# Design review of an antibody Fv against a Bacillota N-acetyltransferase

The target is an N-acetyltransferase from Bacillota: MIIINMPLKREYIRELLDQKTYEGIAYRFVKQESMKMYFEASEESERAASVAKAVIKKSELGPALFFMVEYVR

The starting Fv, numbered sequentially along each chain: VH: QVQLVQSGAEVKKPGASVKVSCKASGYTFTDYVIHWVRQAPGQGLEWMGYIDFEYGRTNYHQNFKDRVTMTRDTSISTAYMELSRLRSDDTAVYYCARNEQNTPPNGESSPWGQGTTVTVSS VL: DIVMSQSPSSLSASVGDRVTITCKSSQSLYFEAANKSVLAWYQQKPGKSPKLLIYWGSTRASGVPDRFSGSGSGTDFTLTISSLQPEDFATYYCQQLLLGLTFGQGTKLEIK

The predicted pose of the binder on its target:
């Protein structure tokens, strides 16, 4: 499970990652609890969290956003 | 320790362009954002925009969008801000400031450059 | 955009005084994962770049004297100087980093 702690612009993040594949890893939005966005990844690993973080940082708004990405076993 | 060193003072005429450089040193050269902030004499800090150093993505404040270009060269760890069609009210000190993604400033990882004075006069 | 509003714009005080400066943000700066607000305070002296005083709303940066403290949460924040010293003559800015980077308009502190 990948958890993205996103205080702002959560709809933008959902559109960026949900049902998308990056570096061979497919992401699926599961749920949101407050600032936490839960995603399943086709590869459940720390690499999946790192790829998601890089995708956000590379996006148009990502460099302006304060967020954290975690992998939870 | 991370340090930002900016290019020297510039004197320009109205209508000209200026390009300020900001050279970074330290542990991680590409995994950060460089903000450009200016300060006119006696005025507050004015955010102009940022560039993501790793991927080169930019976001400009609307007041500067038509006149500013921010670039970077990862091979020499240097960011650039170019402001065109200069006016006398562009006279200011221009700062670069580094911020690591997803980390609040803490003094060690979020340095400011020393500032570059740009004077626009006829 | 997140708008930062400081009060007052300027003030005069004597050495030894307790000084407070307030900052309000147009949106909550709270970051739940850290249980803290993404707010910083800077000091700027004439001719110098801004110097970080406080981050995470209330954490003093390295080398910052104990007389500087930050408090508040969400949208309302306060910088306090508990016993003003001559070297505290400066302009003070609050700054948010939750969405981009924006500053309050500044508070000029003059020592009588």
């Amino acid at each position: 499970m990948i958890i993205i702690n996103m205080p702002l612009k959560r709809e933008y993040i959902r559109e960026l990652l949900d049902q998308k594949t990056y570096e061979g890893i497919a992401y699926r939005f599961v749920k949101q609890e407050s600032m936490k966005m839960y995603f399943e990844a086709s590869e459940e690993s720390e690499r999946a969290a790192s790829v998601a973080k890089a995708v956000i940082k590379k996006s148009e708004l990502g460099p302006a956003l304060f967020f954290m990405v975690e992998y939870v076993r | 320790q991370v340090q930002l060193v900016q290019s020297g003072a510039e004197v320009k005429k109205p209508g000209a362009s200026v390009k300020v450089s900001c050279k970074a040193s330290g542990y991680t050269f590409t995994d950060y954002v460089i903000h450009w902030v200016r300060q006119a004499p006696g005025q507050g800090l004015e955010w102009m925009g940022y560039i993501d150093f790793e991927y080169g993505r930019t976001n400009y404040h609307q007041n500067f969008k038509d006149r500013v270009t921010m670039t970077r060269d990862t091979s020499i760890s240097t960011a650039y801000m170019e402001l065109s069609r200069l006016r006398s009210d562009d006279t200011a000190v221009y700062y670069c400031a580094r911020n690591e993604q997803n980390t609040p400033p803490n003094g060690e990882s979020s340095p400011w450059g020393q500032g570059t004075t740009v004077t626009v006069s006829s | 955009d997140i708008v930062m509003s400081q009060s007052p714009s300027s003030l005069s005080a004597s050495v030894g005084d307790r000084v407070t400066i307030t900052c309000k943000s147009s949106q909550s700066l709270y970051f739940e994962a850290a249980n803290k607000s993404v707010l910083a305070w800077y000091q700027q002296k004439p001719g110098k770049s801004p110097k970080l005083l406080i981050y995470w709303g209330s954490t003093r940066a390295s080398g910052v004297p104990d007389r500087f403290s930050g408090s508040g949460s969400g949208t309302d924040f306060t910088l306090t100087i508990s016993s003003l010293q001559p070297e505290d003559f400066a302009t003070y800015y609050c700054q948010q980093l939750l969405l981009g980077l924006t500053f309050g308009q500044g508070t000029k502190l003059e020592i009588k």

All structures and effects on binding are computed estimates, and none has been tested experimentally.

## The CDR3 loops and their neighbors

Binding after heavy Gln101Tyr, light Glu32Ile and light Leu98Phe is predicted to deteriorate relative to the starting Fv, which remains the parent sequence. Heavy Tyr101 still lies against target Lys57 and Pro63, but loses the glutamine's contact with target Phe67 and its hydrogen bonds to the backbone of Gly62 and Leu65. Light Ile32 cannot keep the hydrogen bond to target Ser34, while light Phe98 adds packing against target Phe66. Lost polar contacts may outweigh the added packing, though the three effects are not separated here.

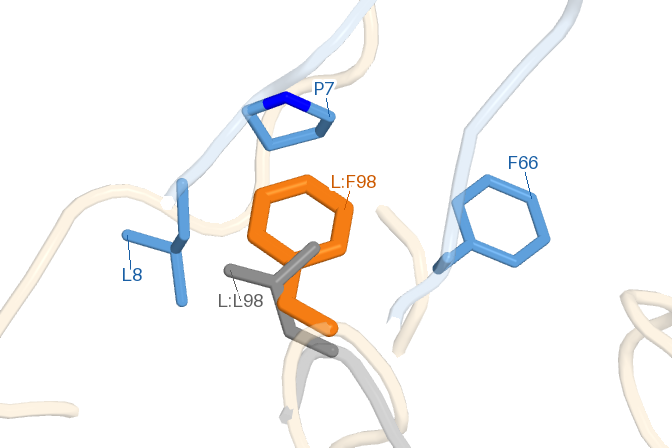
Light Leu98Phe beside target Pro7, Leu8 and Phe66, with the old side chain gray, the new one orange and target residues blue. These views use one predicted model apiece and draw its polar contacts as dashes; the discussion ignores those that don't recur across predictions.

With heavy Asn102Trp, binding is expected to decrease relative to the parent sequence. The asparagine touches target Phe67 and hydrogen-bonds to its backbone, whereas the tryptophan rests on target Phe66 instead. Heavy Gln101 also loses target Lys57, and light Phe31 loses target Phe67, suggesting that the bulky ring disturbs its neighbors.

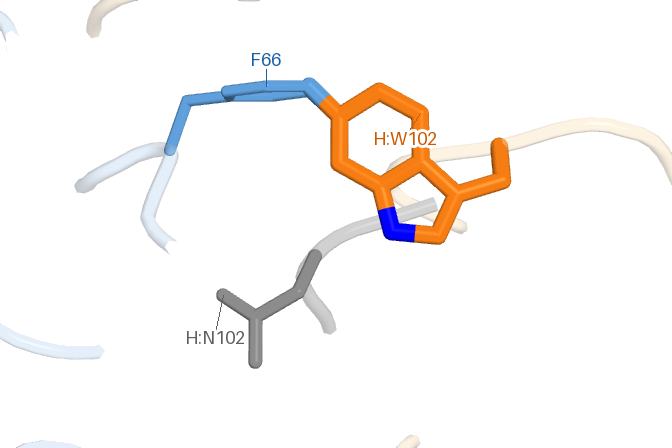
Heavy Asn102Trp near target Phe66, with the old binder laid onto the new pose.

The light Leu98His mutant, modelled with the target, appears to be a far weaker binder. The leucine sits against target Pro7 and Leu8 and shares a main-chain hydrogen bond with target Phe66. The mutant cannot be placed reliably, so its contacts are unknown, but a polar imidazole plausibly suits this nonpolar patch poorly.

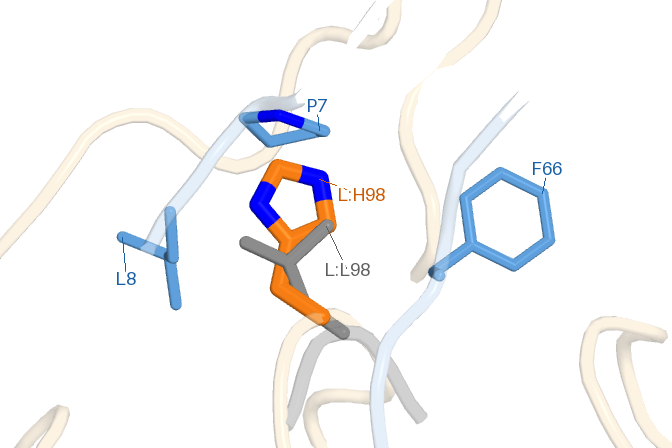
Light Leu98His with target Pro7, Leu8 and Phe66.

Binding after heavy Arg57Gln, light Glu32Tyr and light Gly100Lys is predicted to deteriorate sharply. In the parent sequence, these positions hydrogen-bond to the target at the Lys58 backbone, Ser34 and the Ala64 backbone, respectively. No dependable arrangement emerges for the mutant. Lysine may crowd the close backbone approach that glycine allows, but any of the three mutations could be responsible.

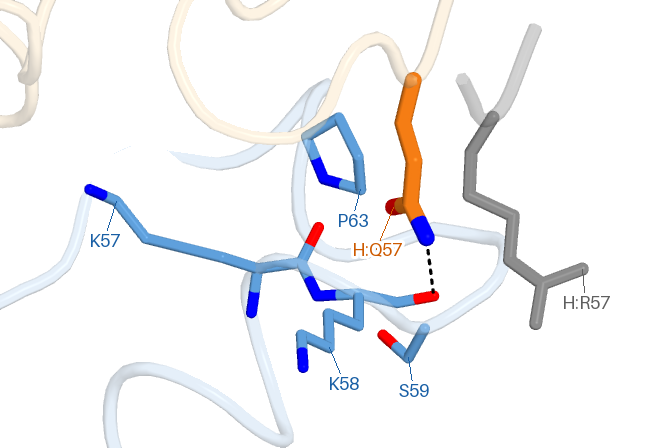
Heavy Arg57Gln with target Lys57, Lys58, Ser59 and Pro63.

Once light Leu99Tyr is introduced, binding is expected to stay level with the parent sequence. This CDR-L3 position keeps target Leu8 and exchanges target Leu65 for Pro7. Other contacts shift in both directions, with light Leu98, for example, gaining target Phe66 and losing Leu8. The exchanges seem to cancel, and the leucine is retained.

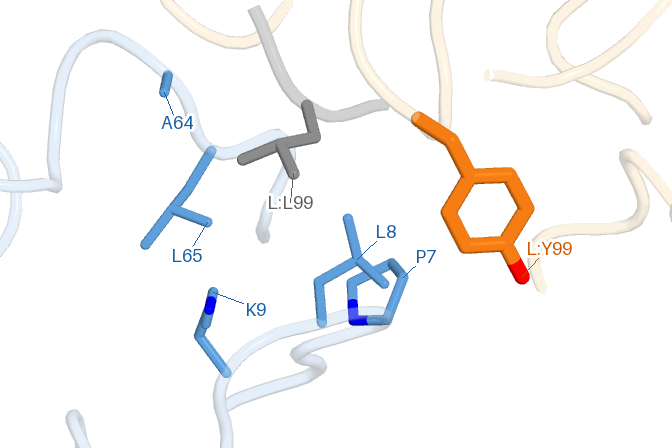
Light Leu99Tyr among target Pro7, Leu8, Lys9, Ala64 and Leu65.

The heavy Gln101Tyr mutant, modelled on its own, seems no different as a binder and is not carried forward. The tyrosine keeps the hydrogen bond to the target Gly62 backbone and loses the one to Leu65, while extending its packing to target Lys53 and Gly62. The earlier triple mutant's loss therefore probably involves its light-chain mutations, alone or in combination with this one.

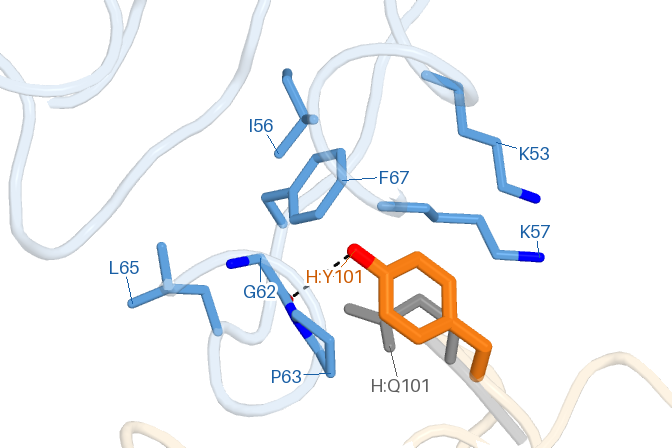
Heavy Gln101Tyr among target Lys53, Lys57, Gly62, Pro63, Leu65 and Phe67.

## The light-chain loops

Binding after light Asn35Asp, Gly57Ala and Gly100Pro is predicted to deteriorate greatly, and the mutant's position on the target is uncertain. Of the original residues, only light Gly100 contacts the target consistently, through a main-chain hydrogen bond with target Ala64. Proline lacks an amide hydrogen and restricts the backbone, making it a reasonable suspect, although the other mutations could alter loop shape.

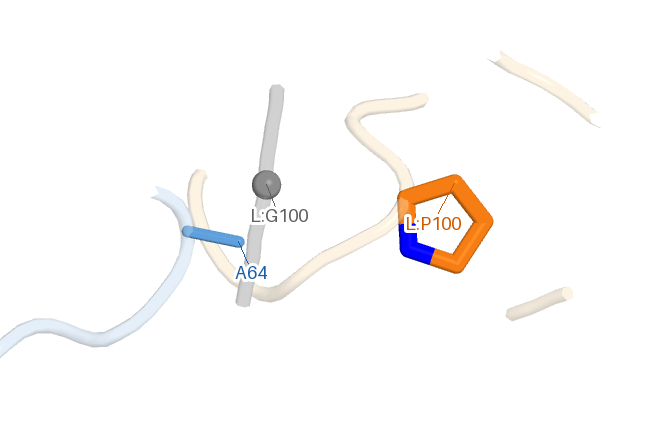
Light Gly100Pro near target Ala64, with the mutant laid onto the earlier design's pose.

With light Phe31Ile, binding is expected to fall far below that of the parent sequence. This CDR-L1 ring bridges two stretches of the target, touching Asn5 and Pro7 on one and Phe66, Phe67 and Met68 on the other. Modelling gives no trustworthy complex for the isoleucine. Hydrophobicity alone appears insufficient, perhaps because a shorter, branched side chain cannot span the same surface.

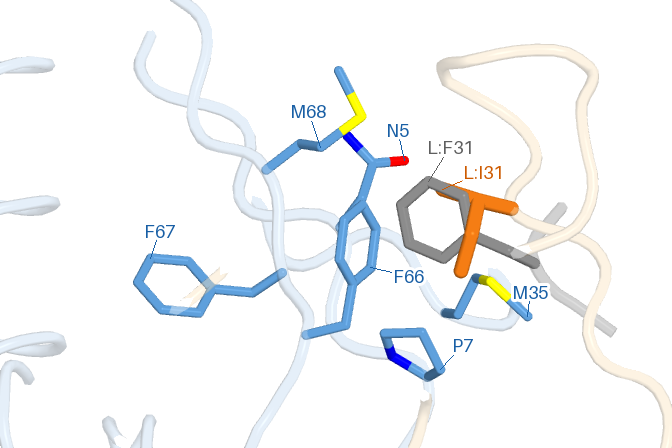
Light Phe31Ile with target Asn5, Pro7, Met35, Phe66, Phe67 and Met68.

The light Glu32Asn mutant is seemingly a weaker binder when modelled with the target. The glutamate hydrogen-bonds to target Ser34 and leans on Met35. Asparagine is shorter and uncharged, so it may fail to make that bond, but the mutant's geometry is too uncertain to confirm this.

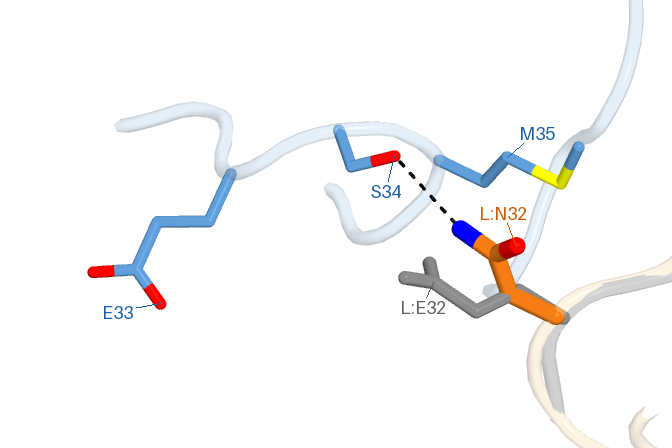
Light Glu32Asn beside target Glu33, Ser34 and Met35.

Binding after light Ala33Trp is predicted to improve, and this mutant becomes the parent sequence. The alanine touches only target Asn5, while the tryptophan keeps that contact and reaches target Met68. Both lie in strands, and the gain plausibly comes from the broad indole covering the methionine's flexible, nonpolar side chain.

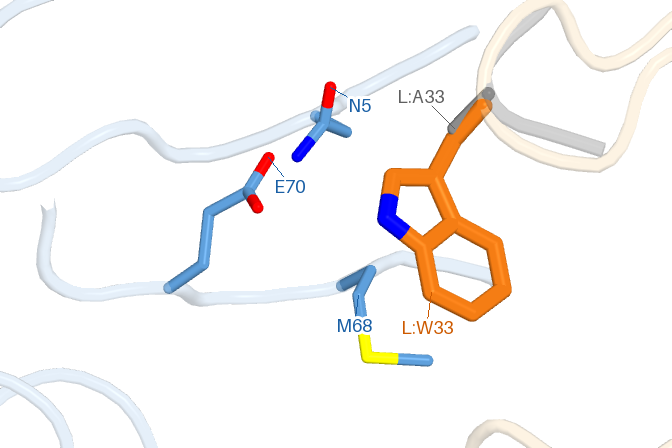
Light Ala33Trp with target Asn5, Met68 and Glu70.

## CDR-H2 and the surroundings of target Phe66

Once heavy Arg57Lys is introduced, binding is expected to stay level with the new parent sequence. Here the arginine lies against target Lys58, Glu60 and Pro63, whereas the lysine touches only Lys58. The extra contacts seem to matter little, at least while the positive charge is preserved. The arginine stays.

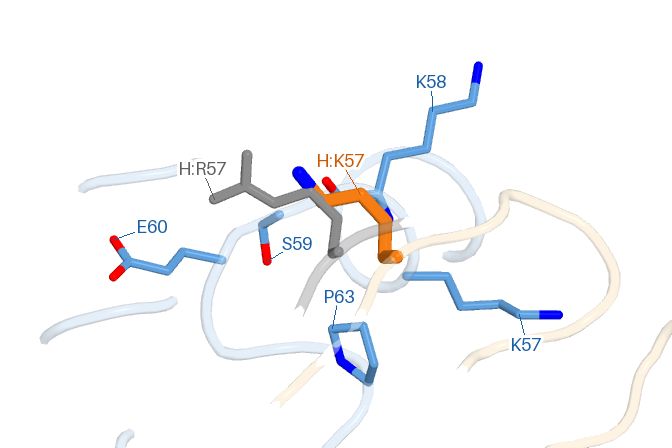
Heavy Arg57Lys with target Lys57, Lys58, Ser59, Glu60 and Pro63.

The mutant combining heavy Asn102Met with light Trp33Val and Leu99Gln is modelled as a much weaker binder. Heavy Met102 touches target Lys53 and Phe67 but gives up the hydrogen bond to the Phe67 backbone. Light Val33 no longer reaches target Met68, and light Gln99 moves from target Leu8 and Lys9 to Leu65. The first two losses echo the single mutants at those positions, though each mutation's share is unknown.

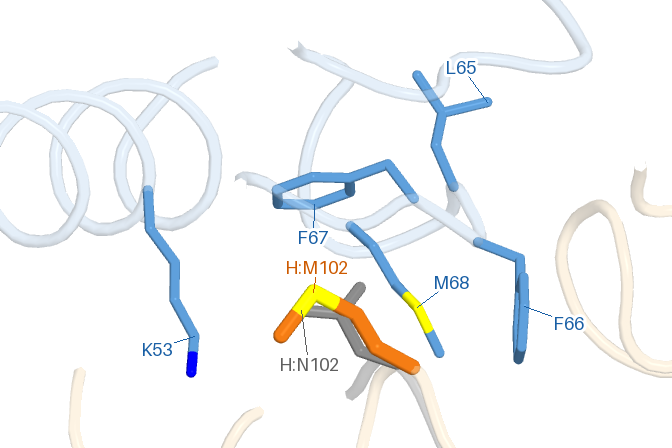
Heavy Asn102Met among target Lys53, Leu65, Phe66, Phe67 and Met68.

Binding after light Trp56Ile is predicted to deteriorate severely. The CDR-L2 tryptophan rests against target Phe66, while the isoleucine makes no lasting contact with the target. Heavy Tyr55 also loses its contact with target Lys57. A large aromatic side chain is probably needed to reach the target's ring from this position.

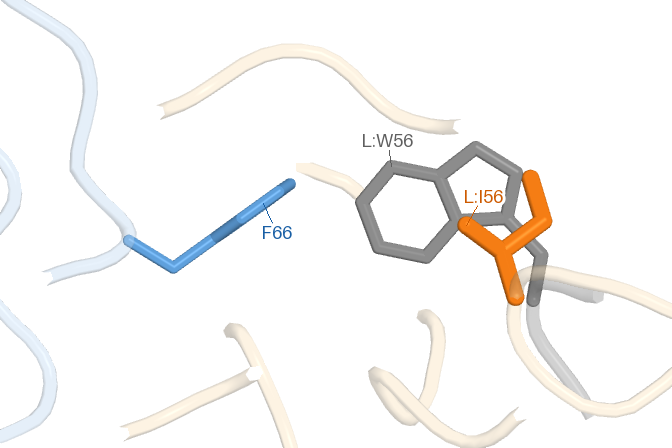
Light Trp56Ile beside target Phe66.

With heavy Tyr50Asn, Tyr55Leu and Pro104Met, binding is expected to increase, and all three enter the parent sequence. Heavy Asn50 replaces the tyrosine's packing against target Pro63 and Ala64 with a hydrogen bond to the Pro63 backbone. Heavy Leu55 still meets target Lys57 and Lys58, and heavy Met104 still meets target Phe66, while heavy Arg57 loses its packing against target Lys58. The new hydrogen bond or a better fit of the flexible methionine could explain the gain, but neither is tested alone.

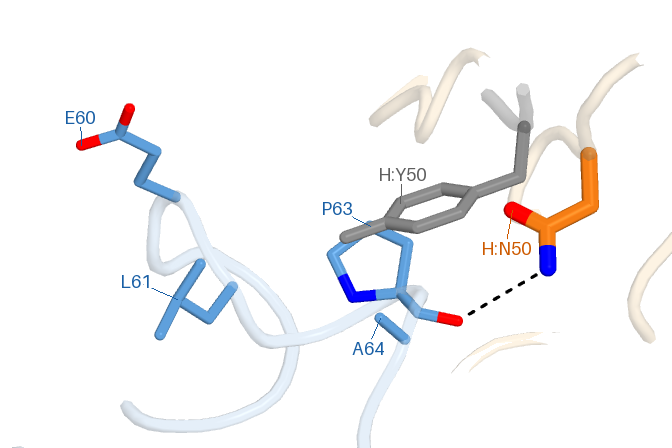
Heavy Tyr50Asn with target Glu60, Leu61, Pro63 and Ala64.

The mutant carrying heavy Leu55Trp, heavy Met104Ile and light Trp33Met appears weaker in the modelled complex. Heavy Trp55 and light Met33 keep their predecessors' partners, but heavy Ile104 leaves target Phe66 and only grazes Met68. Heavy Pro105 and light Leu98 pick up packing against target Phe66, and heavy Glu54 gains a salt bridge to target Lys57. Against this, light Phe31 loses target Phe67 and light Glu32 loses its bond to target Ser34. These mixed changes do not single out a cause.

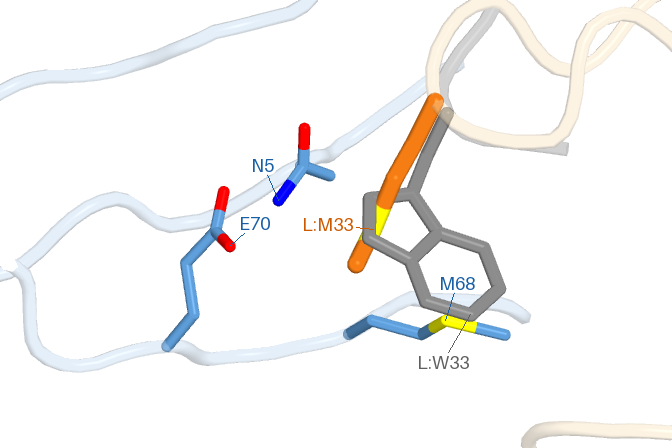
Light Trp33Met with target Asn5, Met68 and Glu70.

Binding after heavy Leu55Tyr is predicted to improve, and the restored tyrosine joins the parent sequence. Either residue lies along target Lys57 and Lys58, but with tyrosine, new salt bridges link heavy Asp31 to target Lys53 and heavy Glu54 to target Lys57. The ring may help seat the heavy loops against this basic helix. The result also suggests that the earlier gain comes from heavy Asn50, Met104 or both, despite the leucine.

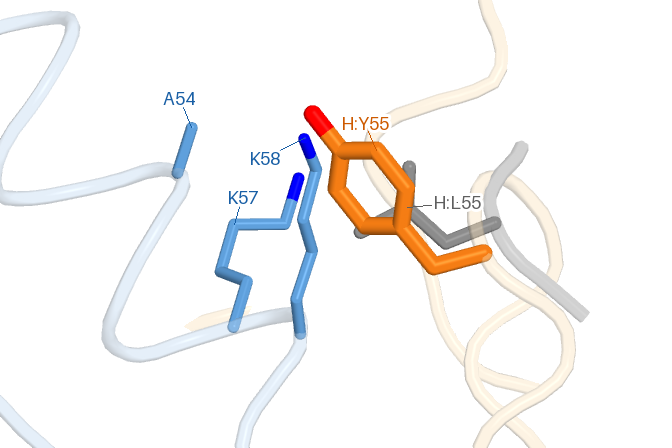
Heavy Leu55Tyr beside target Ala54, Lys57 and Lys58.

Once light Val38Asp is introduced, binding is expected to drop far below that of the parent sequence. The CDR-L1 valine sits against target Phe66, which the aspartate scarcely reaches. Heavy Met104 and light Leu97 also lose that ring, and heavy Asn102 loses its bond to the target Phe67 backbone. A charge probably disrupts this hydrophobic cluster, and new contacts, including a salt bridge from heavy Asp52 to target Lys57, do not appear to compensate.

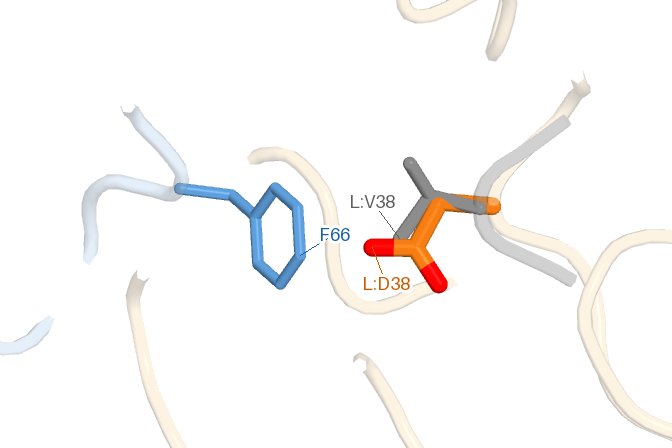
Light Val38Asp beside target Phe66.

## The whole interface

The best design carries heavy Tyr50Asn, heavy Pro104Met and light Ala33Trp, and is predicted to bind far better than the starting Fv, with a confidently modelled interface.

Its sequence is: VH: QVQLVQSGAEVKKPGASVKVSCKASGYTFTDYVIHWVRQAPGQGLEWMGNIDFEYGRTNYHQNFKDRVTMTRDTSISTAYMELSRLRSDDTAVYYCARNEQNTMPNGESSPWGQGTTVTVSS VL: DIVMSQSPSSLSASVGDRVTITCKSSQSLYFEWANKSVLAWYQQKPGKSPKLLIYWGSTRASGVPDRFSGSGSGTDFTLTISSLQPEDFATYYCQQLLLGLTFGQGTKLEIK

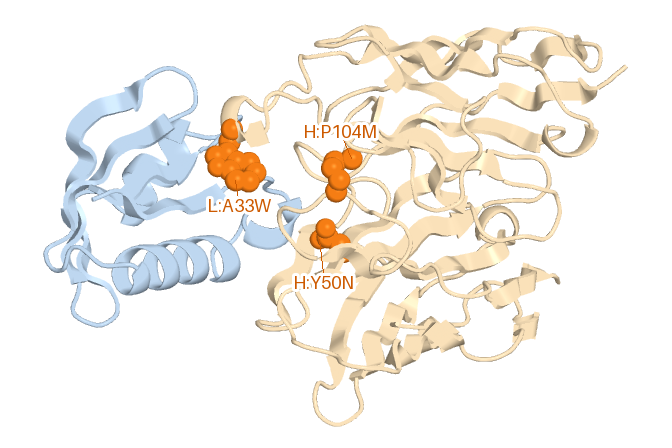
The final complex, with the target pale blue, the binder pale orange and the side chains that differ from the start as orange spheres.

The predictions favor a nonpolar enclosure for target Phe66, formed by light Val38, Trp56 and Leu97 with heavy Met104. Beside it, they favor aromatic rings at light 31 and 33 over the target's Asn5, Pro7 and Met68 surface, and leucine at light 98 against target Pro7 and Leu8.

They also favor compact residues that hydrogen-bond to the target backbone: heavy Asn102 to Phe67 and, on less direct evidence, light Gly100 to Ala64 and heavy Asn50 to Pro63. Glutamate at light 32 suits target Ser34, and the target's lysine-rich helix is best met by heavy Tyr55 with the acidic heavy Asp31 and Glu54. Lysine at heavy 57 and tyrosine at heavy 101 or light 99 are tolerated without predicted gain.

The predictions argue against aspartate at light 38, histidine at light 98, tryptophan at heavy 102, and replacing the rings at light 31 or 56 with a smaller branched side chain. Light Gly100 is also safest left alone, although its replacements are only seen alongside other mutations.